# Substitutions in a minibinder against a DUF7710 domain-containing protein

The target was a DUF7710 domain-containing protein from Bacteroidota, and the sequence used may be just one domain of it.

Target sequence: MTEVWVFHGAGGRFTSGVFSTQAQAEVFINRYRLTGILTKYPVDSSAYDWAIQEKLFTPTKPAHYEAGFIQRFTTASQEHYHYDPDDLG

Starting binder, 91 residues: GEIRVGNVLFRFKNPELISEEQKRKLVRLILHHVRIFISQLGGEKPDRVEVIIEKVGDNFHADISVFYPGEVYKQFLLIPEKQLTKDIYKR

Predicted structure:
Amino acid sequence: MTEVWVFHGAGGRFTSGVFSTQAQAEVFINRYRLTGILTKYPVDSSAYDWAIQEKLFTPTKPAHYEAGFIQRFTTASQEHYHYDPDDLG
Amino acid sequence: GEIRVGNVLFRFKNPELISEEQKRKLVRLILHHVRIFISQLGGEKPDRVEVIIEKVGDNFHADISVFYPGEVYKQFLLIPEKQLTKDIYKR
Repeated sequence: MTEVWVFHGAGGRFTSGVFSTQAQAEVFINRYRLTGILTKYPVDSSAYDWAIQEKLFTPTKPAHYEAGFIQRFTTASQEHYHYDPDDLG
Repeated sequence: GEIRVGNVLFRFKNPELISEEQKRKLVRLILHHVRIFISQLGGEKPDRVEVIIEKVGDNFHADISVFYPGEVYKQFLLIPEKQLTKDIYKR
């Protein structure tokens, strides 16, 4: 398994579920009409390391190498979807 | 310029490099991520949120700061320019 899908529900402090496929995650999300974010993560790779490996991010400042920055590093470049059944437009 | 949505203030370091359409898309995308970040912090409404956006090459760097009395929580969000054209909003 080289990737997982993680669903974080709106209002929840912790992740609501981890799924092997988007389809499995969407069964859960759609069954209960949930609001939140579903994100694909590579297994055994941090968002910081992954973004550098994919050439999406190049550290250019001393702060970019500090633990505080690395631990708060996130990216929207990992495949993800926002679910909101009440967002009718 | 600045864009304010509720208690969230968006500031752009290099607005001349960012189209108005891109600004609207960034605001929408980042608001969804801010909602999740606040949830992860415990769900209490913050005093304010500041988002500082800079275009760096083909990417946007969003520095998100969430302010509570006596505390600030920060998140860095890397957004490729191409992300703004993707259909990622589901009902």

The site spanned several target strands and their neighboring loops. The binder's fifth strand paired with target Arg72 to Ala76, its first helix lay across target His8, Ala10, Ile37 and His82, and its C-terminal tail followed target His80 to Leu88.

All structures and outcomes here were computed, by modelling each complex and evaluating its interface, and none was measured. Every substitution was in the binder, and each variant was compared with the parent sequence, meaning the best design up to that point.

## I36L and L77T

With I36L and L77T together, predicted affinity fell. In the first helix, Leu36 still met target His8 and Ile37 but no longer reached Ala10. In the fifth strand, Leu77 had rested against target Thr74, Thr75 and Ala76, whereas the smaller Thr77 offered only a hydrogen bond to Thr74. Binder His33 and Arg35 also lost polar contacts. Reduced nonpolar contact at either position could explain the result, and the parent sequence was kept.

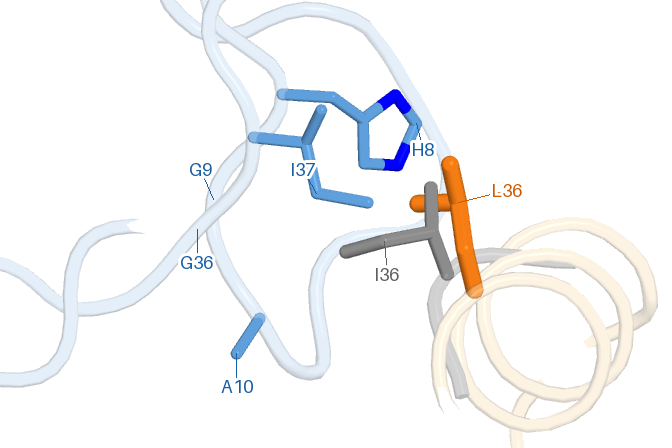
I36L near target His8, Ala10 and Ile37, with the old side chain in gray, the new one in orange and target residues in blue. In every panel, a dashed line is a polar contact in that particular model; the discussion ignores those that don't recur across predictions.

## S39Y and K90L

The pairing of S39Y and K90L was predicted to be severely damaging. Ser39, in the first helix, had hydrogen-bonded to the backbone of target Gly11. Lys90, in the tail, had lain along target Tyr81 and Tyr83 and formed a salt bridge with Glu26, which leucine cannot do. The variant could not be placed reliably on the target, so there were no new contacts to show which substitution was responsible.

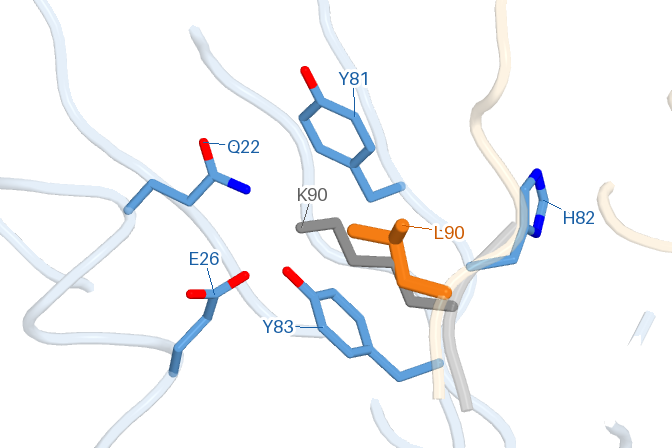
K90L beside target Glu26, Tyr81 and Tyr83.

## H33F and K74S

H33F with K74S left predicted affinity essentially unchanged. In the first helix, Phe33 gave up histidine's hydrogen bond to target His80 but spread its nonpolar ring against Ile37, Ala76, His80 and His82. In the fifth strand, Ser74 hydrogen-bonded to target Arg72, which lysine had simply leaned against, while binder Asp63 lost its salt bridge to that arginine. Gains and losses may have cancelled, and neither substitution was carried forward.

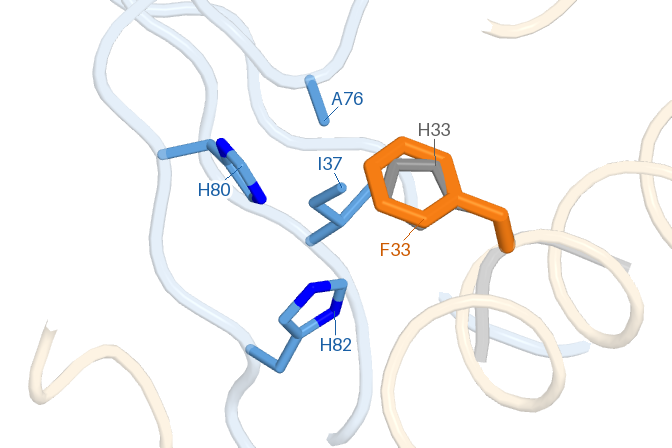
H33F among target Ile37, Ala76, His80 and His82.

## K74Q and I79Q

Predicted affinity dropped when K74Q was combined with I79Q, both in the fifth strand. Gln74 added hydrogen bonds to target Arg72 and Thr74. Gln79, however, lost isoleucine's contact with target Ala76 and only grazed Leu56, and the binder shifted on the target. Because position 74 had already accepted serine in a tolerated pair, the polar replacement of Ile79 seemed the likelier cause.

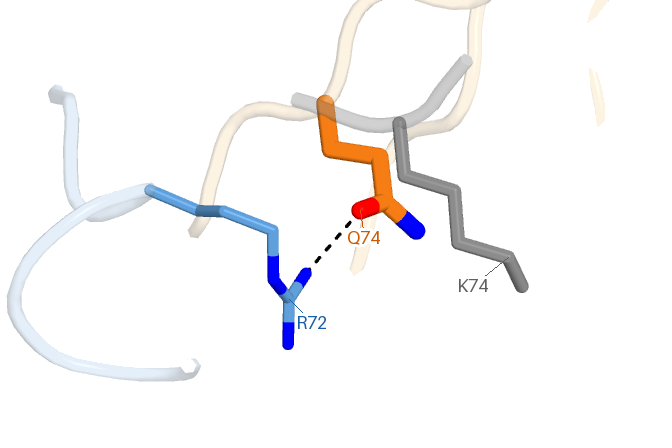
K74Q next to target Arg72.

## H32D and D63N

H32D and D63N were predicted to be tolerated, with no clear gain, and were not kept. Asp32, in the first helix, maintained contact with target His82 and added a hydrogen bond to it. In the fourth strand, the uncharged Asn63 could not preserve the salt bridge with target Arg72. Binder His33 lost its hold on target His80 and His82, and binder Arg35 its salt bridge with Asp84. Those same losses had accompanied both I36L with L77T and K74Q with I79Q, so they probably did not explain the earlier declines by themselves.

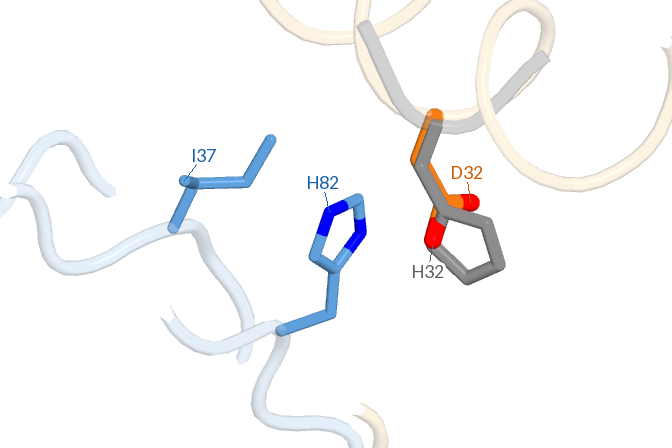
H32D near target Ile37 and His82.

## Y89L

On its own, Y89L lowered predicted affinity. Both tyrosine and leucine at this tail position touched target His82, and binder Ser39 even gained contact with target Ala10. A flat aromatic ring may suit the histidine better than a branched chain, but the contacts did not account for the drop.

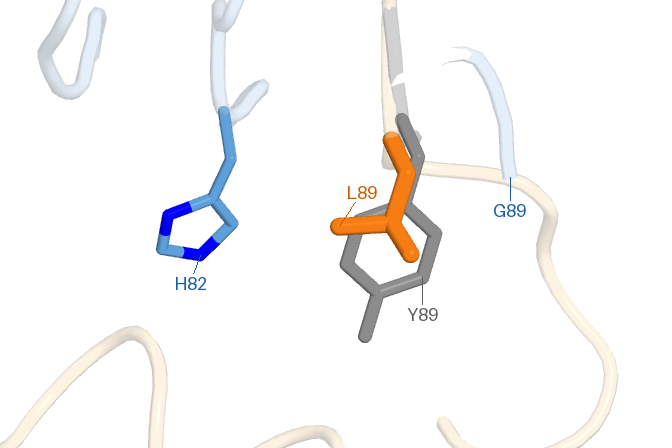
Y89L beside target His82 and Gly89.

## L29A and H61R

Predicted affinity fell sharply with L29A and H61R, and modelling gave no trustworthy arrangement of the complex. Leu29, in the first helix, had only skimmed target Ala76, His80 and His82, while His61, in the fourth strand, had sat against target Phe57. Alanine may have weakened the helix's support, or a long, charged arginine may have fitted poorly by the phenylalanine. The two effects could not be separated.

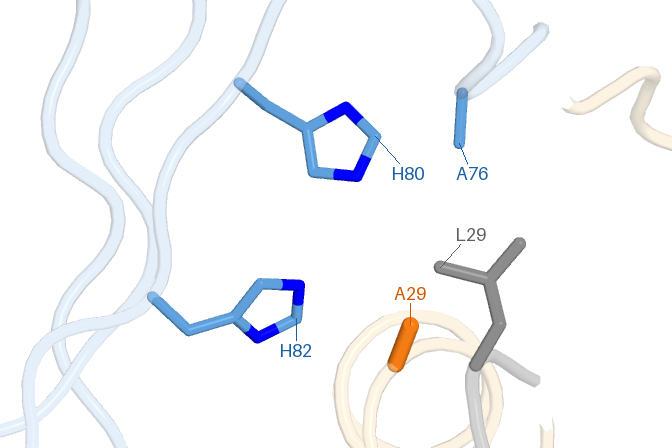
L29A facing target Ala76, His80 and His82.

## I79Y

I79Y was predicted to be damaging. Tyrosine touched target Ala76 just as isoleucine had, but binder Lys90 lost its backbone pairing with target Asp84, and binder His33 and Arg35 again lost polar contacts. Taken with the I79Q variant, this suggested that the position prefers a compact, nonpolar side chain. Isoleucine's branched shape also generally favors a strand.

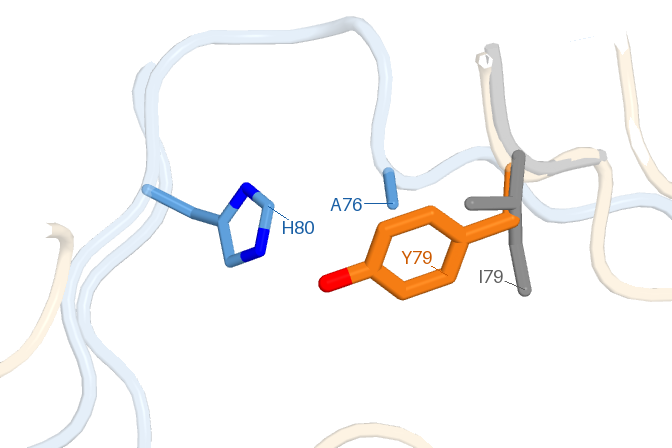
I79Y near target Ala76 and His80.

## I36L and G42S

Combining I36L with G42S reduced predicted affinity. Leu36 again kept target His8 and Ile37 while missing Ala10. Gly42, in the loop after the first helix, had brushed target Arg13, and serine made no lasting contact. Both variants containing Leu36 had now declined, which hinted that isoleucine fits better, although losing glycine's backbone flexibility could also have mattered.

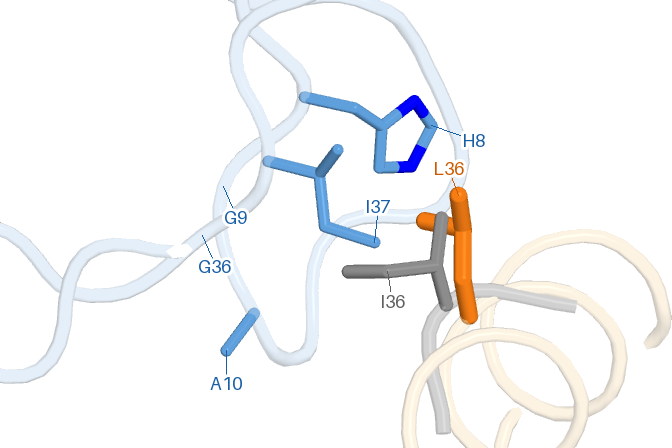
I36L against target His8, Ala10 and Ile37.

## L41D

After L41D, predicted affinity declined. Leu41, late in the first helix, had only marginal contact with target Arg13, and aspartate formed no stable contact despite its complementary charge. Elsewhere, hydrogen bonds were both gained and lost, and binder Asp63 parted from target Arg72. The contacts gave no clear explanation, though aspartate is generally a poorer helix former than leucine.

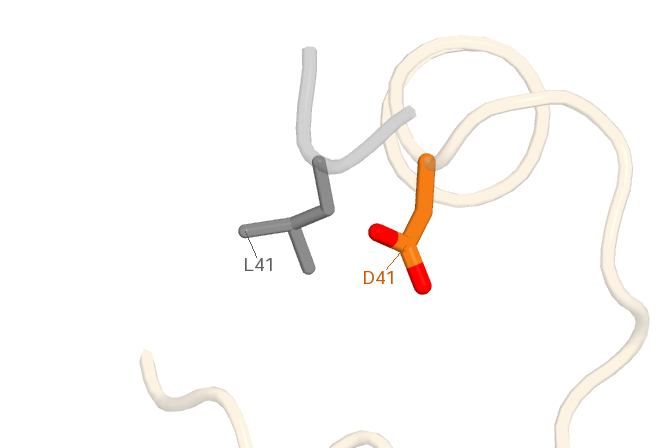
L41D, with no target residue close enough to be drawn.

## F76M

The single substitution F76M was predicted to be damaging. Phe76, in the fifth strand, had nestled against target Phe57, Phe69 and Phe73. Methionine kept the latter two but lost Phe57, along with the backbone hydrogen bond to target Arg72. The salt bridge from binder Asp63 also disappeared. A broad, rigid ring probably fills this aromatic cluster and steadies the strand pairing better than a flexible chain.

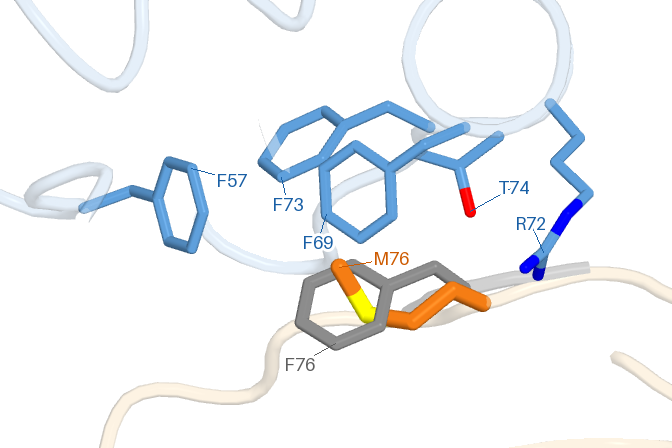
F76M among target Phe57, Phe69, Arg72 and Phe73.

## R91S

R91S made no appreciable difference to predicted affinity. At the binder's C-terminus, serine retained arginine's contact and hydrogen bond with target Asp87 but let go of Leu88. The long, charged side chain apparently contributed little, and the parent sequence stayed as it was.

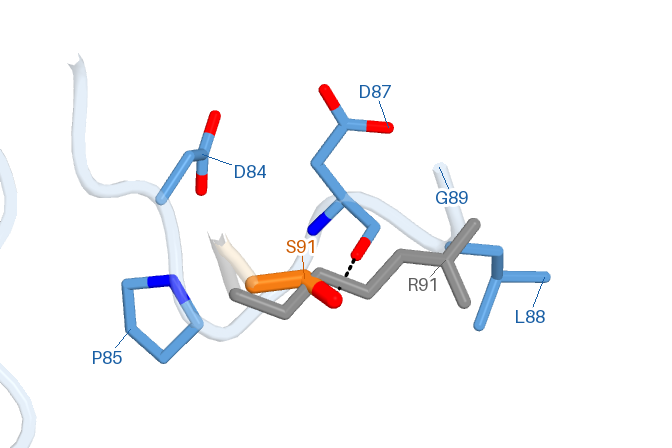
R91S beside target Asp87 and Leu88.

## Q83I

Predicted affinity rose with Q83I. In the second helix, Gln83 had touched target Ala76, whereas isoleucine settled against His80. Binder Leu29 gained contact with target His82, and binder Pro80 with Ala76. In exchange, binder His33 lost its hydrogen bond to target His80, and binder Ile88 drew away from His80 and Tyr81. Covering the histidine ring with a nonpolar side chain plausibly outweighed these losses. This variant became the parent sequence.

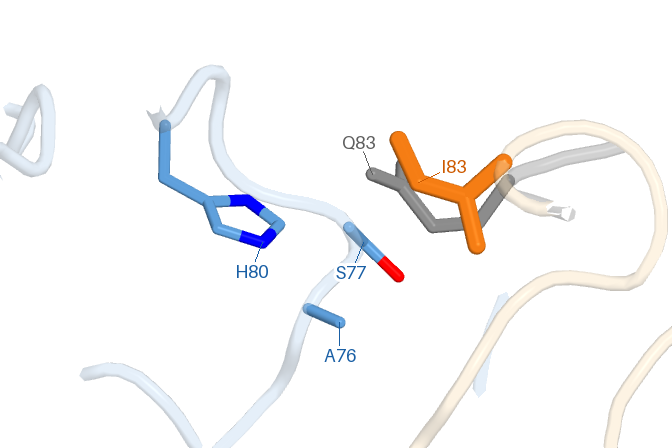
Q83I near target Ala76, Ser77 and His80.

## R28A and F76L

Added to the Ile83 parent sequence, R28A and F76L were predicted to be strongly damaging. Arg28, in the first helix, had been only loosely near target Asp87 and Gly89, and alanine had no steady partner. Leu76 lost target Phe57 and the backbone bond to Arg72, just as methionine had. That repetition supported a preference for an aromatic ring, although R28A may have contributed to the larger fall.

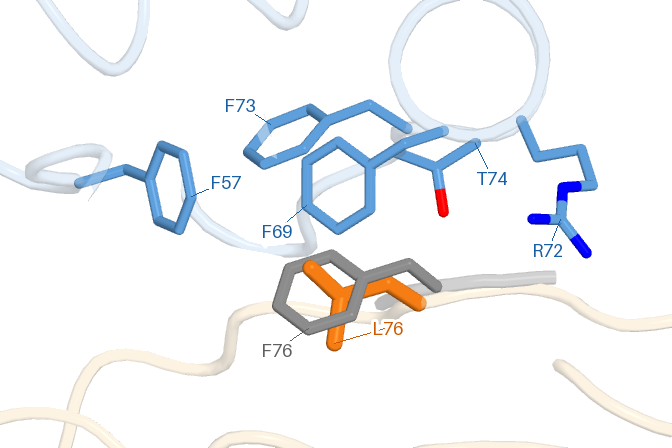
F76L among target Phe57, Phe69, Arg72 and Phe73.

## Q40M and K90R

Q40M together with K90R was predicted to be neutral, and neither was retained. In the first helix, Met40 touched target His8 as glutamine had. Arg90 preserved the contacts with target Tyr81 and Tyr83 and the backbone pairing with His82 and Asp84, but lacked the salt bridge to Glu26. That bridge therefore seemed dispensable, at least when a long, basic side chain still covered the tyrosines.

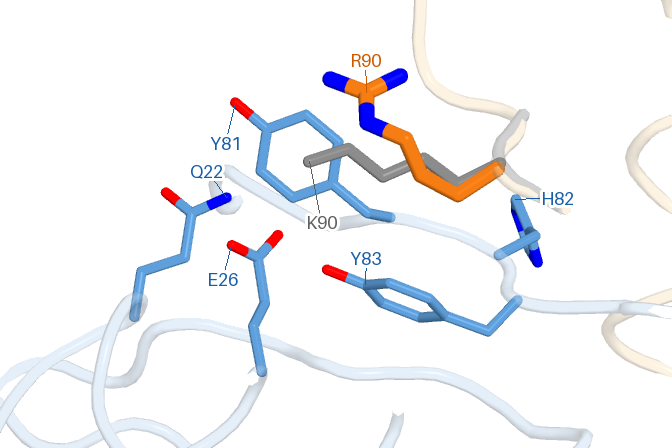
K90R beside target Glu26, Tyr81 and Tyr83.

## S39Y and P80N

With S39Y and P80N, predicted affinity rose substantially. Tyr39 traded serine's hydrogen bond for contact with both target Ala10 and Gly11, small residues that leave room for a ring, while binder Arg35 and Ile36 lost Ala10. In the fifth strand, Pro80 had rested against target Ala76 and Ser77. Asn80 instead touched Leu56 and hydrogen-bonded through its backbone to Ser77, perhaps helped by the amide hydrogen that proline lacks. Binder His33, Gln40 and Asn59 also gained contacts, with target Ala76, Arg13 and Leu56 respectively.

Both substitutions were carried forward, and neither could be credited alone. Since Tyr39 was accommodated here, K90L became the likelier cause of the earlier steep decline, although the parent sequences differed.

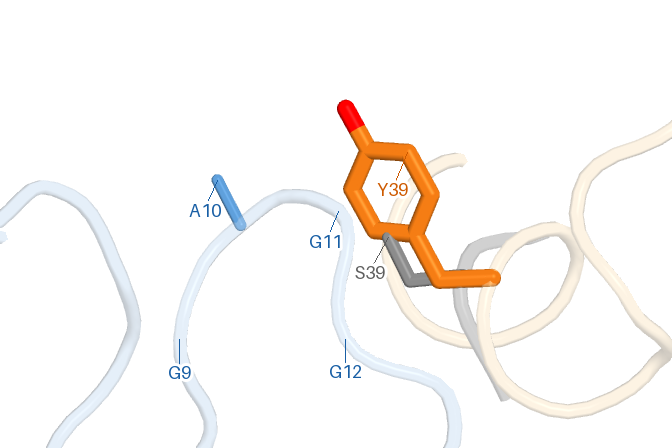
S39Y against target Ala10, Gly11 and Gly12.

## The final design

The best design overall carried S39Y, P80N and Q83I. Its predicted affinity was far above that of the starting binder, and its interface was modelled with confidence.

Final sequence: GEIRVGNVLFRFKNPELISEEQKRKLVRLILHHVRIFIYQLGGEKPDRVEVIIEKVGDNFHADISVFYPGEVYKQFLLINEKILTKDIYKR

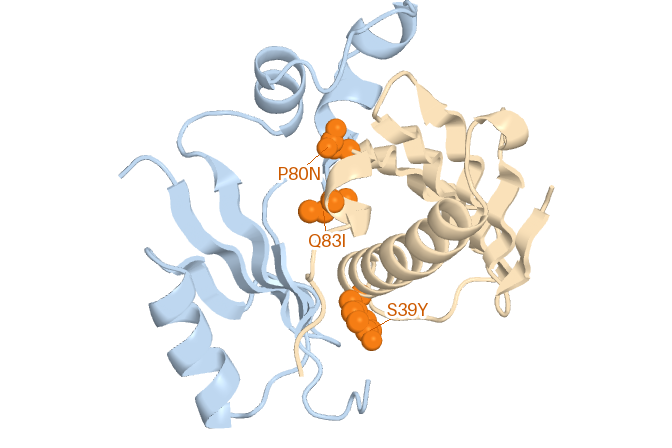
The whole final complex, with the target in pale blue, the binder in pale orange and the side chains that differ from the start as orange spheres.

## What this target wants from a binder

The predictions favored a binder strand paired with target Arg72 to Ser77 and carrying nonpolar side chains. Binder Phe76 met the cluster of target Phe57, Phe69 and Phe73, and a compact Ile79 did better than tyrosine. Binder Leu78 also made extensive contact there, though it was never varied.

In the tail, the models favored backbone pairing with target His82 and Asp84, an aromatic residue at binder position 89, and lysine or arginine at position 90 along target Tyr81 and Tyr83. The predicted gains came from a nonpolar Ile83 against target His80, and from Tyr39 over target Ala10 and Gly11 together with Asn80 beside target Leu56 and Ser77. Binder position 91 accepted serine, and positions 32, 33, 40, 63 and 74 accepted changes within pairs.

The predictions argued against methionine at binder position 76, tyrosine at 79, leucine at 89 and aspartate at 41. Leucine at 36, 76 or 90, glutamine at 79 and L29A with H61R were also disfavored, though only tested in combination. Overall, well-fitted nonpolar contact and backbone pairing appeared to matter more to predicted affinity than any single salt bridge.